Shaping an antibody Fv against a putative nucleic acid-binding protein from Coriobacteriia

The antibody covered a largely helical surface on its target, a putative nucleic acid-binding protein from Coriobacteriia. The helices presented aromatic and aliphatic side chains among charged ones, and two short loops offered backbone groups for hydrogen bonding.

Target sequence: MVVMDCSAVIEMCRNTQKGRALRQLLLEGEQVMAPDLLKIELRNVVWKYRRAGHLSEKEASLWIQTALGVVDSFVPSDVNIDEAYAEAVLREHPVYDMLYATLARRHACCLFTLDKRLVTVCQEMGVNCIEEVAL

Starting heavy and light chains: VH: EVQLVQSGAEVKKPGSSVKVSCKASGYFFFLSYIHWVRQAPGQGLEWIGYISDELDSIKYAQKFQGRVTLTSDKSTSTAYMELSSLRSEDTAVYYCARMVPLGSALDVWGQGTTVTVSS VL: DIQMTQSPSSLSASVGDRVTITCRASEHIEEFLSWYQQKPGKVPKLLIYNADELEEGVPSRFSGSGSGTDFTLTISSLQPEDVATYYCQHFWNKTLTFGQGTRLEIK

Folding the sequences together gives this model.
């Protein structure tokens, strides 16, 4: 089981070198989990590209479906929001990222992210983040 | 690794057409945009248009409307640019370049195809 | 169509200098501006996307800033290998446009 943040999910869908490397690290049948915040973050990313005229309605819908399909289960943010807030205060890091990090900690699983500052904070929390991928 | 490999250099006469190929490798062609850009000797970069295979989306720069045709072949992961009614000022290096989905930049470039139009 | 105007068209600087290149859009394009480096005889290489995001593998001496209509590429300490032509690029309403380019040389 792994936790992914929005950056990792999007990168896997982009077919970049990093995205393929992340996909290769997943075991066959491995479950992907995320806070339900990811649903909001994803739509905000897609909305920005729609506003800029980069995506048609059809393209945007397909992207949302594709990215959500990477995640096997979404966890309600209420489950760990208080823990995430406490860590955000302690480590001076945004609550949004701490929702992902504390969820991974609760399940003793790895967090997949492209955010290098979040990787550093996870190390301080004893959360295994994906190793820096140099493919 | 994603790579774009283009067809070889072409020498053409005025009034003819050229068709340049751009083969993507290292991953499937899903939801990516292939842009075409040219550069005349000593000049800047000039956008020609793009094609998105999966989304049936094609757009041409106004300057090339009516002379350029962009196509693709999903089975071979190859994009094509055909430019007709060639003139001497069409002499340039022609690039294909990828724009990732949810992107605004050209992150992977082909090696370029030199097209020379001369009599 | 949105026009992109780069300044300056060329410049000379010494190794170690701070170099800035600007790009102005004729209309508001938010953060959707990219910067490219093209060394002589080479294909263009992406440096910066979304105005200020550094592409993987690009040295940290490169940075971008700006939003809306005014954008800047900065090289904090110029190196000999930075001799190139630099282009800004926007993508807006499925239309892509390059600036005219800025040629950078070492004194």
């Amino acid at each position: 089981m792994v936790v992914m943040d929005c950056s990792a999910v999007i990168e896997m869908c982009r077919n970049t070198q990093k995205g393929r490397a992340l996909r290769q690290l997943l075991l066959e049948g491995e479950q992907v989990m995320a806070p339900d915040l990811l649903k909001i973050e994803l739509r905000n990313v897609v909305w920005k590209y729609r506003r800029a005229g980069h995506l048609s309605e059809k393209e945007a819908s397909l992207w949302i479906q594709t990215a959500l399909g990477v995640v096997d289960s979404f966890v309600p943010s209420d489950v760990n929001i208080d823990e995430a807030y406490a860590e955000a205060v302690l480590r001076e890091h945004p609550v949004y990222d701490m929702l992902y990090a504390t969820l991974a900690r609760r399940h003793a699983c790895c967090l997949f992210t492209l955010d290098k500052r979040l990787v550093t904070v996870c190390q301080e929390m004893g959360v295994n983040c994906i190793e820096e991928v140099a493919l | 690794e994603v790579q774009l490999v283009q067809s070889g250099a072409e020498v053409k006469k005025p009034g003819s057409s050229v068709k340049v190929s751009c083969k993507a490798s290292g991953y499937f062609f899903f939801l990516s945009y292939i842009h075409w850009v040219r550069q005349a000797p000593g000049q800047g970069l000039e956008w020609i248009g793009y094609i998105s295979d999966e989304l049936d989306s094609i757009k041409y720069a106004q300057k090339f409307q009516g002379r350029v045709t962009l196509t693709s072949d999903k089975s071979t992961s190859t994009a094509y640019m055909e430019l007709s009614s060639l003139r001497s000022e069409d002499t340039a290096v022609y690039y294909c370049a990828r724009m990732v989905p949810l992107g605004s930049a050209l992150d992977v470039w082909g090696q370029g195809t030199t097209v020379t139009v001369s009599s | 169509d949105i026009q992109m105007t780069q300044s300056p068209s060329s410049l000379s600087a010494s190794v170690g200098d701070r170099v800035t290149i600007t790009c102005r859009a004729s209309e508001h394009i938010e953060e959707f501006l990219s910067w490219y480096q093209q060394k002589p005889g080479k294909v263009p290489k992406l440096l910066i996307y979304n105005a200020d995001e550094l592409e993987e593998g690009v040295p940290s001496r490169f940075s971008g800033s700006g939003s809306g209509t005014d954008f800047t590429l900065t090289i904090s300490s110029l190196q000999p290998e930075d001799v190139a032509t630099y282009y800004c690029q926007h993508f807006w309403n499925k239309t892509l446009t390059f600036g005219q380019g800025t040629r950078l040389e070492i004194k």

None of these binders was made or tested; all structures and binding effects were predicted. Numbering is sequential along each chain and follows no antibody scheme. Binder residues are marked heavy or light, and unmarked residues belong to the target. Each step altered the template, meaning the best design up to that point.

In the starting model, the third heavy loop, CDR-H3, lay against R14, Y49 and W63. The light chain covered the loop around H54 and formed salt bridges with K18, K48, R51 and E59.

1. Swapping L to T at heavy position 31 and E to R at light position 30 likely made the antibody a looser binder than the template. Heavy L31 had rested against L62 and W63, and light E30 had formed a salt bridge with R51. The variant could not be placed reliably on the target, so any explanation was an inference: threonine offered less hydrophobic surface, and arginine may have repelled R51. Neither swap was kept.

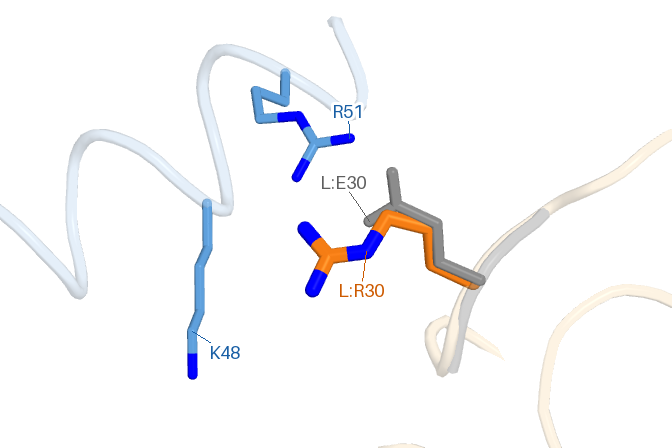
The E to R swap at light position 30 is shown with target K48 and R51, with the old side chain gray, the new one orange and target residues blue. Only one of the repeated predictions is pictured each time, with dashes for its possible hydrogen bonds; a bond that most other predictions lack is treated as absent in the text.

2. For the variant with N to S at light position 50 and N to Y at light position 93, predicted affinity was far lower than the template's. Light N50 had hydrogen-bonded to Y49, and light N93 had bonded to A52, backbone to backbone. No dependable binding geometry emerged. Serine may have been too short to reach Y49, or tyrosine too bulky for the close approach to A52. The template stood.

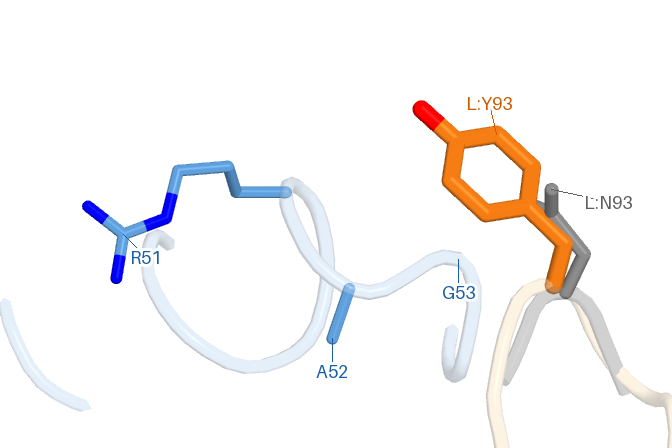
The N to Y swap at light position 93 is shown with target R51, A52 and G53.

3. Here L to P at heavy position 102 and F to H at light position 91 sharply lowered predicted binding. Heavy L102 had nestled among V46, Y49, L55 and W63 while its backbone bonded to R14 and Y49. Light F91 had lain against H54 and bonded to it through the backbone. The new complex was too uncertain to read, but proline restricts the backbone and lacks an amide hydrogen, plausibly a poor match for this site. Both swaps were discarded.

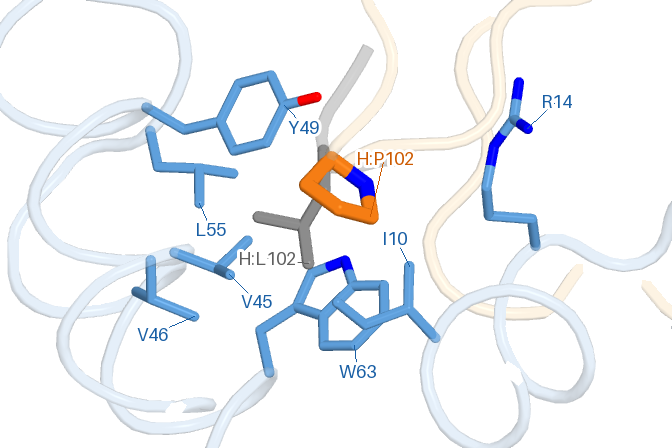
The L to P swap at heavy position 102 is shown with target R14, V46, Y49, L55 and W63.

4. Swapping G to F at heavy position 103 likely made the antibody a tighter binder than the template. The glycine had only grazed Y49 and H54, whereas phenylalanine leaned on R14, whose long side chain and flat charged tip can suit an aromatic ring. Heavy V2 also gained packing and a backbone hydrogen bond with N15, and heavy R98 moved its hydrogen bond from the backbone of N15 to that of C13. This variant became the template.

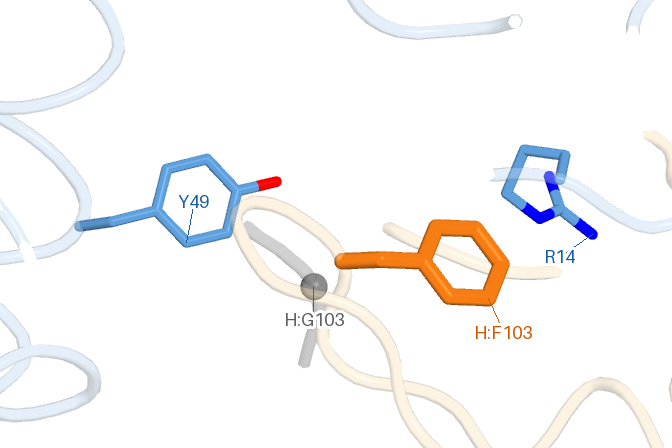
The G to F swap at heavy position 103 is shown with target R14 and Y49.

5. With S to R at heavy position 104 and F to Y at light position 91, computed affinity was far lower than the template's. Heavy S104 had lightly brushed Y49 and H54, and light F91 had held H54. The variant found no trustworthy placement. A long, charged arginine may have crowded this meeting point of the two chains, although the step could not separate the swaps. The template was retained.

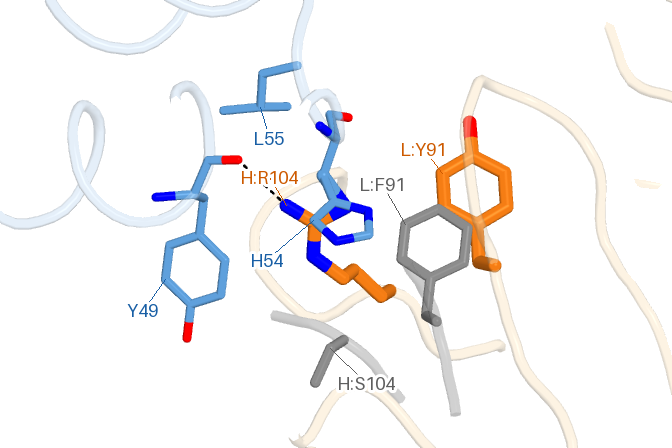
The swaps S to R at heavy position 104 and F to Y at light position 91 are shown with target Y49, H54 and L55.

6. Here S to G at heavy position 104 and D to E at heavy position 107 raised predicted binding. Glycine, like the serine before it, hardly met the target. Heavy E107 preserved the aspartate's salt bridge to R14, and it also pressed against R14 and N15 and bonded to the N15 backbone. The extra methylene probably supplied useful reach, though glycine may also have relaxed the loop. Both swaps were carried forward.

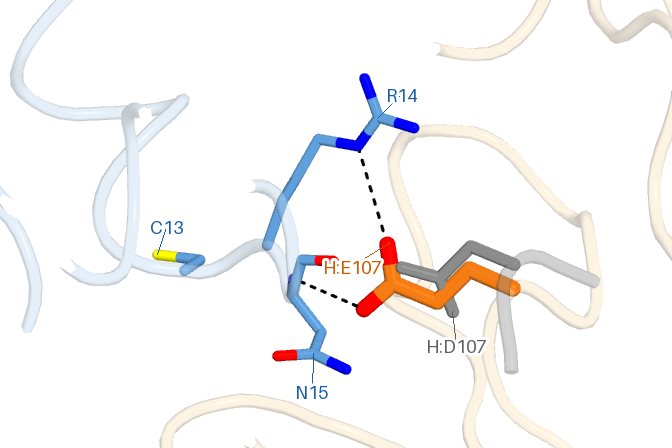
The D to E swap at heavy position 107 is shown with target C13, R14 and N15.

7. Swapping L to A at heavy position 31 and Y to W at heavy position 33, both in CDR-H1, likely gave a much looser binder than the template. Heavy L31 had contacted W63, T66 and A67, but alanine made no lasting contact. Tryptophan retained the tyrosine's hydrogen bond to E59 while losing the one to the H54 backbone. Either loss could have mattered, and the pair was dropped.

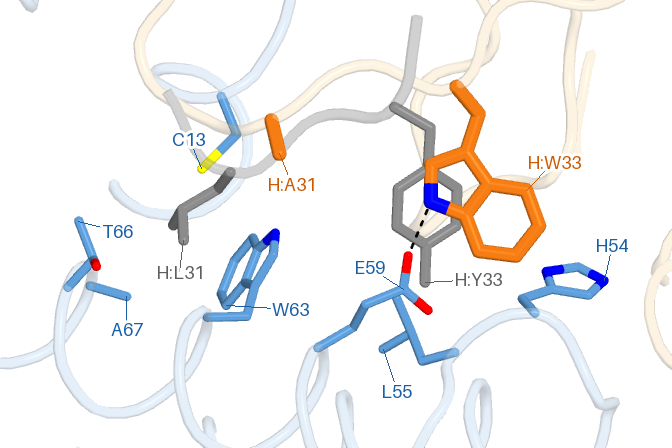
The swaps Y to W at heavy position 33 and L to A at heavy position 31 are shown with target H54, E59, W63, T66 and A67.

8. For the variant with S to A at heavy position 57 and L to T at heavy position 102, expected affinity was similar to the template's. Alanine replaced a hydrogen bond to E59 with simple packing. Threonine lost the leucine's contacts with I10 and V46 but kept Y49 and W63, and its backbone bonded to Y49 instead of H54. A smaller branched residue thus seemed tolerable, at least in this pairing. The template did not change.

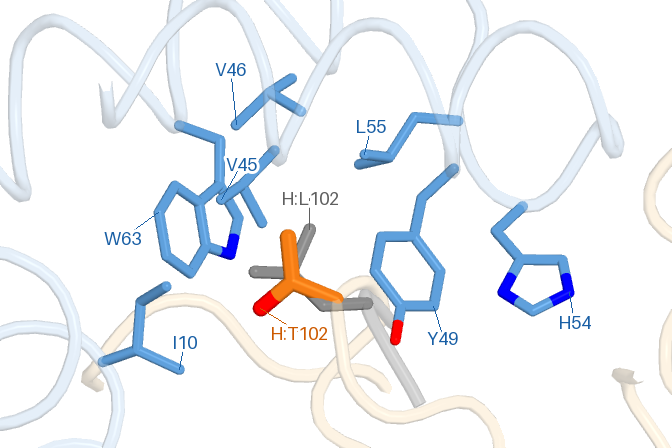
The L to T swap at heavy position 102 is shown with target I10, V46, Y49, H54 and W63.

9. Here S to R at heavy position 57 and E to Q at light position 31 greatly lowered modelled binding. Arginine gave up the serine's hydrogen bond to E59 and reached S56 and the G53 backbone instead. Neutral glutamine lost the salt bridge to K48, and the bridge from light K94 to E59 also disappeared. The lost charge pairs probably outweighed the new contacts. Neither swap was kept.

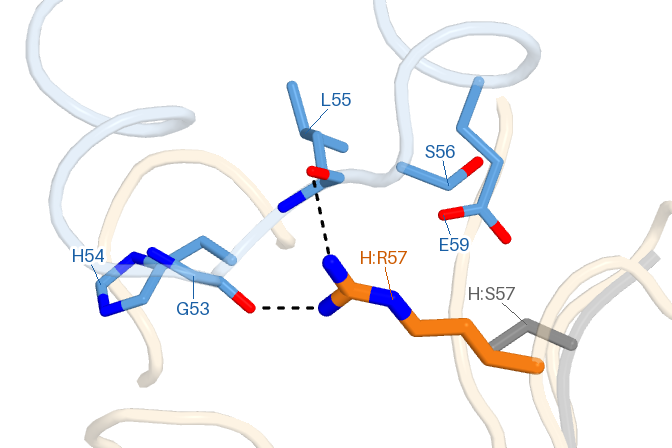
The S to R swap at heavy position 57 is shown with target G53, S56 and E59, with the old binder laid onto the new pose.

10. Swapping V to F at heavy position 100 and F to Y at light position 91 likely produced a tighter binder than the template. Valine had touched C13 and R14, and the larger phenylalanine extended to I10 and W63 as well, apparently filling hydrophobic space. Light Y91 held H54 just as its predecessor had. The contacts therefore pointed toward the heavy swap, without isolating it. Tolerance of light Y91 also suggested that arginine had been the difficulty in step 5. Both swaps entered the template.

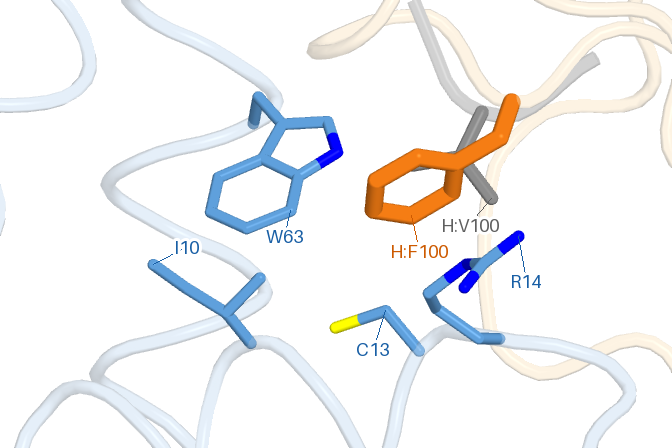
The V to F swap at heavy position 100 is shown with target I10, C13, R14 and W63.

11. With Y to S at light position 91, predicted affinity was lower than the template's. Serine still touched H54, kept the backbone hydrogen bond and even added another bond to that histidine, so the contacts did not explain the decline. An aromatic ring may have covered H54 more fully or supported the neighboring loops. Tyrosine stayed.

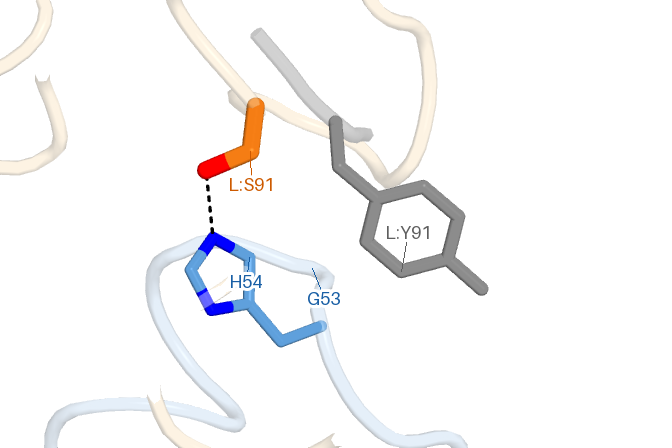
The Y to S swap at light position 91 is shown with target G53 and H54.

12. Here L to Y at heavy position 102 steeply lowered computed binding. Tyrosine kept the leucine's contacts with I10, Y49, H54 and W63 and added V45, V46 and L55. Touching more residues need not mean fitting better: the rigid ring may have overfilled the pocket, or buried its hydroxyl without a partner. Leucine remained in the template.

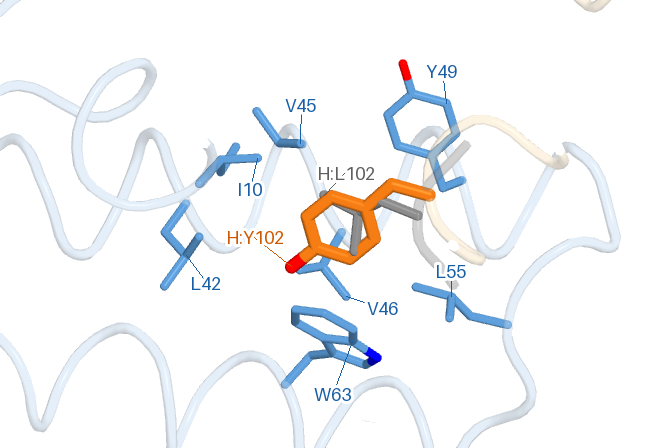
The L to Y swap at heavy position 102 is shown with target I10, V45, V46, Y49, L55 and W63.

13. Swapping L to G at heavy position 31 and F to G at heavy position 103 likely made the antibody a far looser binder than the template. Heavy G31 lost the contact with L62, and heavy G103 only skimmed R14 and Y49, where the ring had rested. The antibody shifted on the target, and heavy E1 and heavy V2 left R20 and N15. Removing both side chains presumably took away support for the original placement. The pair was discarded.

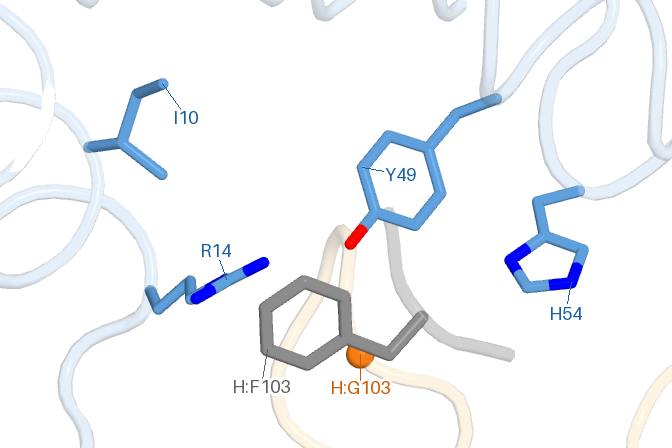
The F to G swap at heavy position 103 is shown with target I10, R14, Y49 and H54.

14. For the variant with F to G at heavy position 103 and K to Q at light position 94, modelled affinity was much lower than the template's. Light K94 had scarcely reached E59 in this template, whereas glutamine hydrogen-bonded to E59 and the G53 backbone. Glycine, however, again gave up the packing against R14 and Y49. Read alongside the single swap in step 4, this made the missing ring the likelier cause. The template stood.

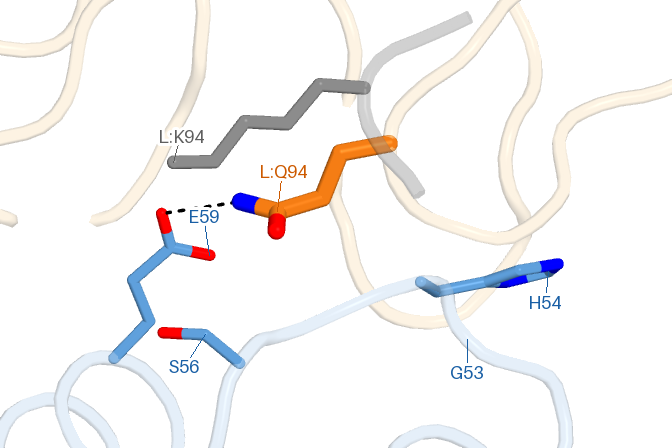
The K to Q swap at light position 94 is shown with target G53, H54, S56 and E59.

15. Here P to L at heavy position 101 and A to V at heavy position 105 raised predicted binding. Proline had made only glancing contact with H54, L55 and W63. Leucine settled against L55 and E59, and neighboring heavy L102 regained V46. Heavy position 105 had no consistent target contact before or after. Better packing by leucine was a reasonable explanation, though valine could have helped shape the loop. Both swaps were carried forward.

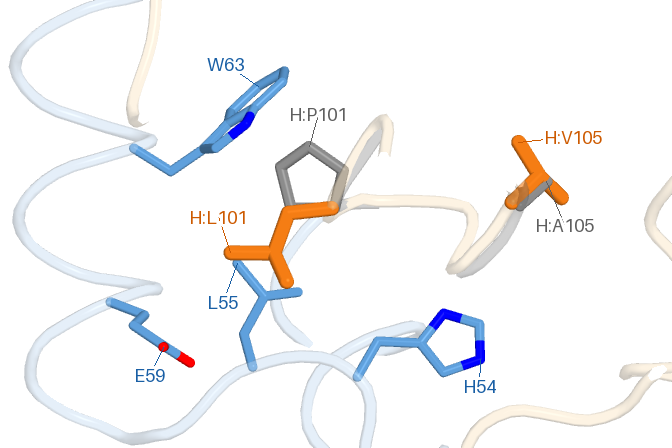
The swaps P to L at heavy position 101 and A to V at heavy position 105 are shown with target H54, L55, E59 and W63.

16. Swapping E to A at light position 31 and E to M at light position 56 likely gave a looser binder than the template. Alanine forfeited the salt bridge to K48. Light E56 had lain against T16 and Q17 and bonded to the backbones of Q17 and K18, whereas methionine merely rested on K18. Removing a negative charge near E11 apparently did not repay these losses. Both glutamates were retained.

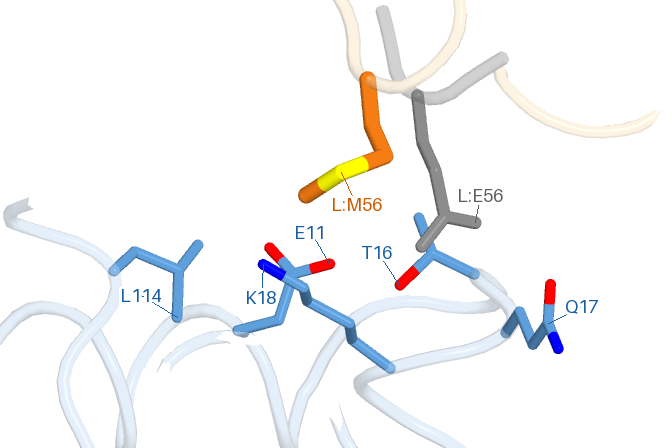
The E to M swap at light position 56 is shown with target E11, T16, Q17 and K18.

17. With F to M at heavy position 29 and L to M at heavy position 55, expected affinity was about the same as the template's. Heavy F29 had packed against C13 and V70, while its replacement only brushed R23, T66 and V70. Heavy M55 kept the leucine's contacts with K58 and E59 and added L62. A loss and a gain may have cancelled, or neither mattered much. The template was unchanged.

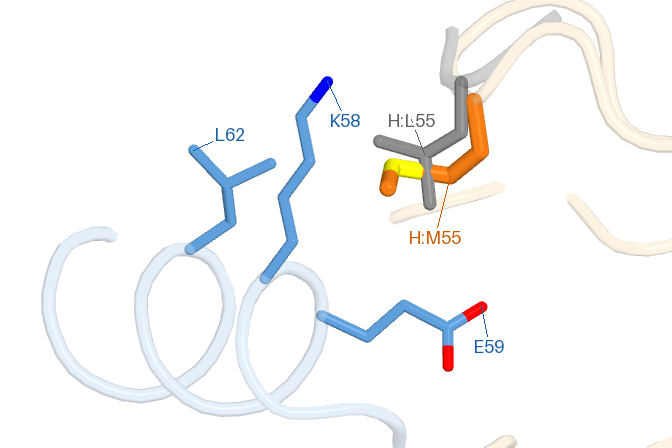
The L to M swap at heavy position 55 is shown with target K58, E59 and L62.

The best design overall was the template from step 15, which was predicted to bind far better than the starting antibody. Its heavy chain carried V to F at position 100, P to L at 101, G to F at 103, S to G at 104, A to V at 105 and D to E at 107. Its light chain carried F to Y at position 91.

Final heavy and light chains: VH: EVQLVQSGAEVKKPGSSVKVSCKASGYFFFLSYIHWVRQAPGQGLEWIGYISDELDSIKYAQKFQGRVTLTSDKSTSTAYMELSSLRSEDTAVYYCARMFLLFGVLEVWGQGTTVTVSS VL: DIQMTQSPSSLSASVGDRVTITCRASEHIEEFLSWYQQKPGKVPKLLIYNADELEEGVPSRFSGSGSGTDFTLTISSLQPEDVATYYCQHYWNKTLTFGQGTRLEIK

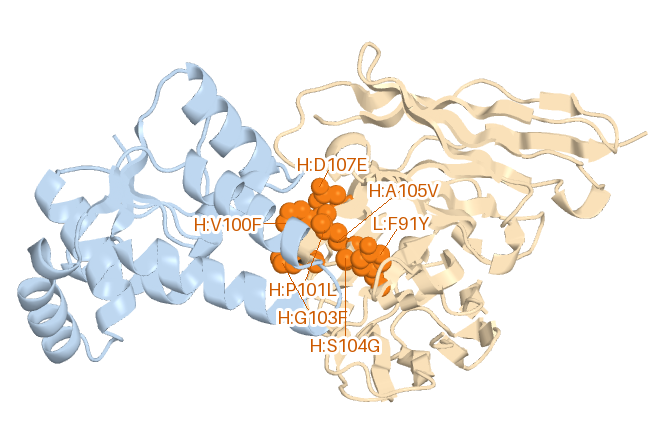
The whole final complex is shown with the target pale blue, the binder pale orange and the side chains that differ from the start as orange spheres.

Against this target, the predictions favored a hydrophobic CDR-H3 with side chains sized to the surface. Phenylalanine at heavy 103, beside R14 and Y49, had the most direct support. Phenylalanine at heavy 100, against C13, R14 and W63, and leucine at heavy 101, against L55 and E59, each arrived in a favorable pair. So did glycine at heavy 104 and glutamate at heavy 107, the latter engaging R14 and N15. Heavy 102 suited a moderately sized branched residue in the pocket lined by Y49 and W63. Around this core, the favored designs kept an aromatic ring at light 91 beside H54, leucine at heavy 31, and glutamates at light 31 and light 56 for K48 and the backbone around Q17.

The predictions argued against tyrosine at heavy 102, glycine at heavy 103 and serine at light 91. Less certainly, because the swaps came in pairs, they disfavored proline at heavy 102, smaller residues at heavy 31, loss of the charge facing K48, and arginine at heavy 57, heavy 104 or light 30. Added contacts did not reliably improve predicted binding when they came with too much bulk or at the cost of an aromatic ring or a salt bridge.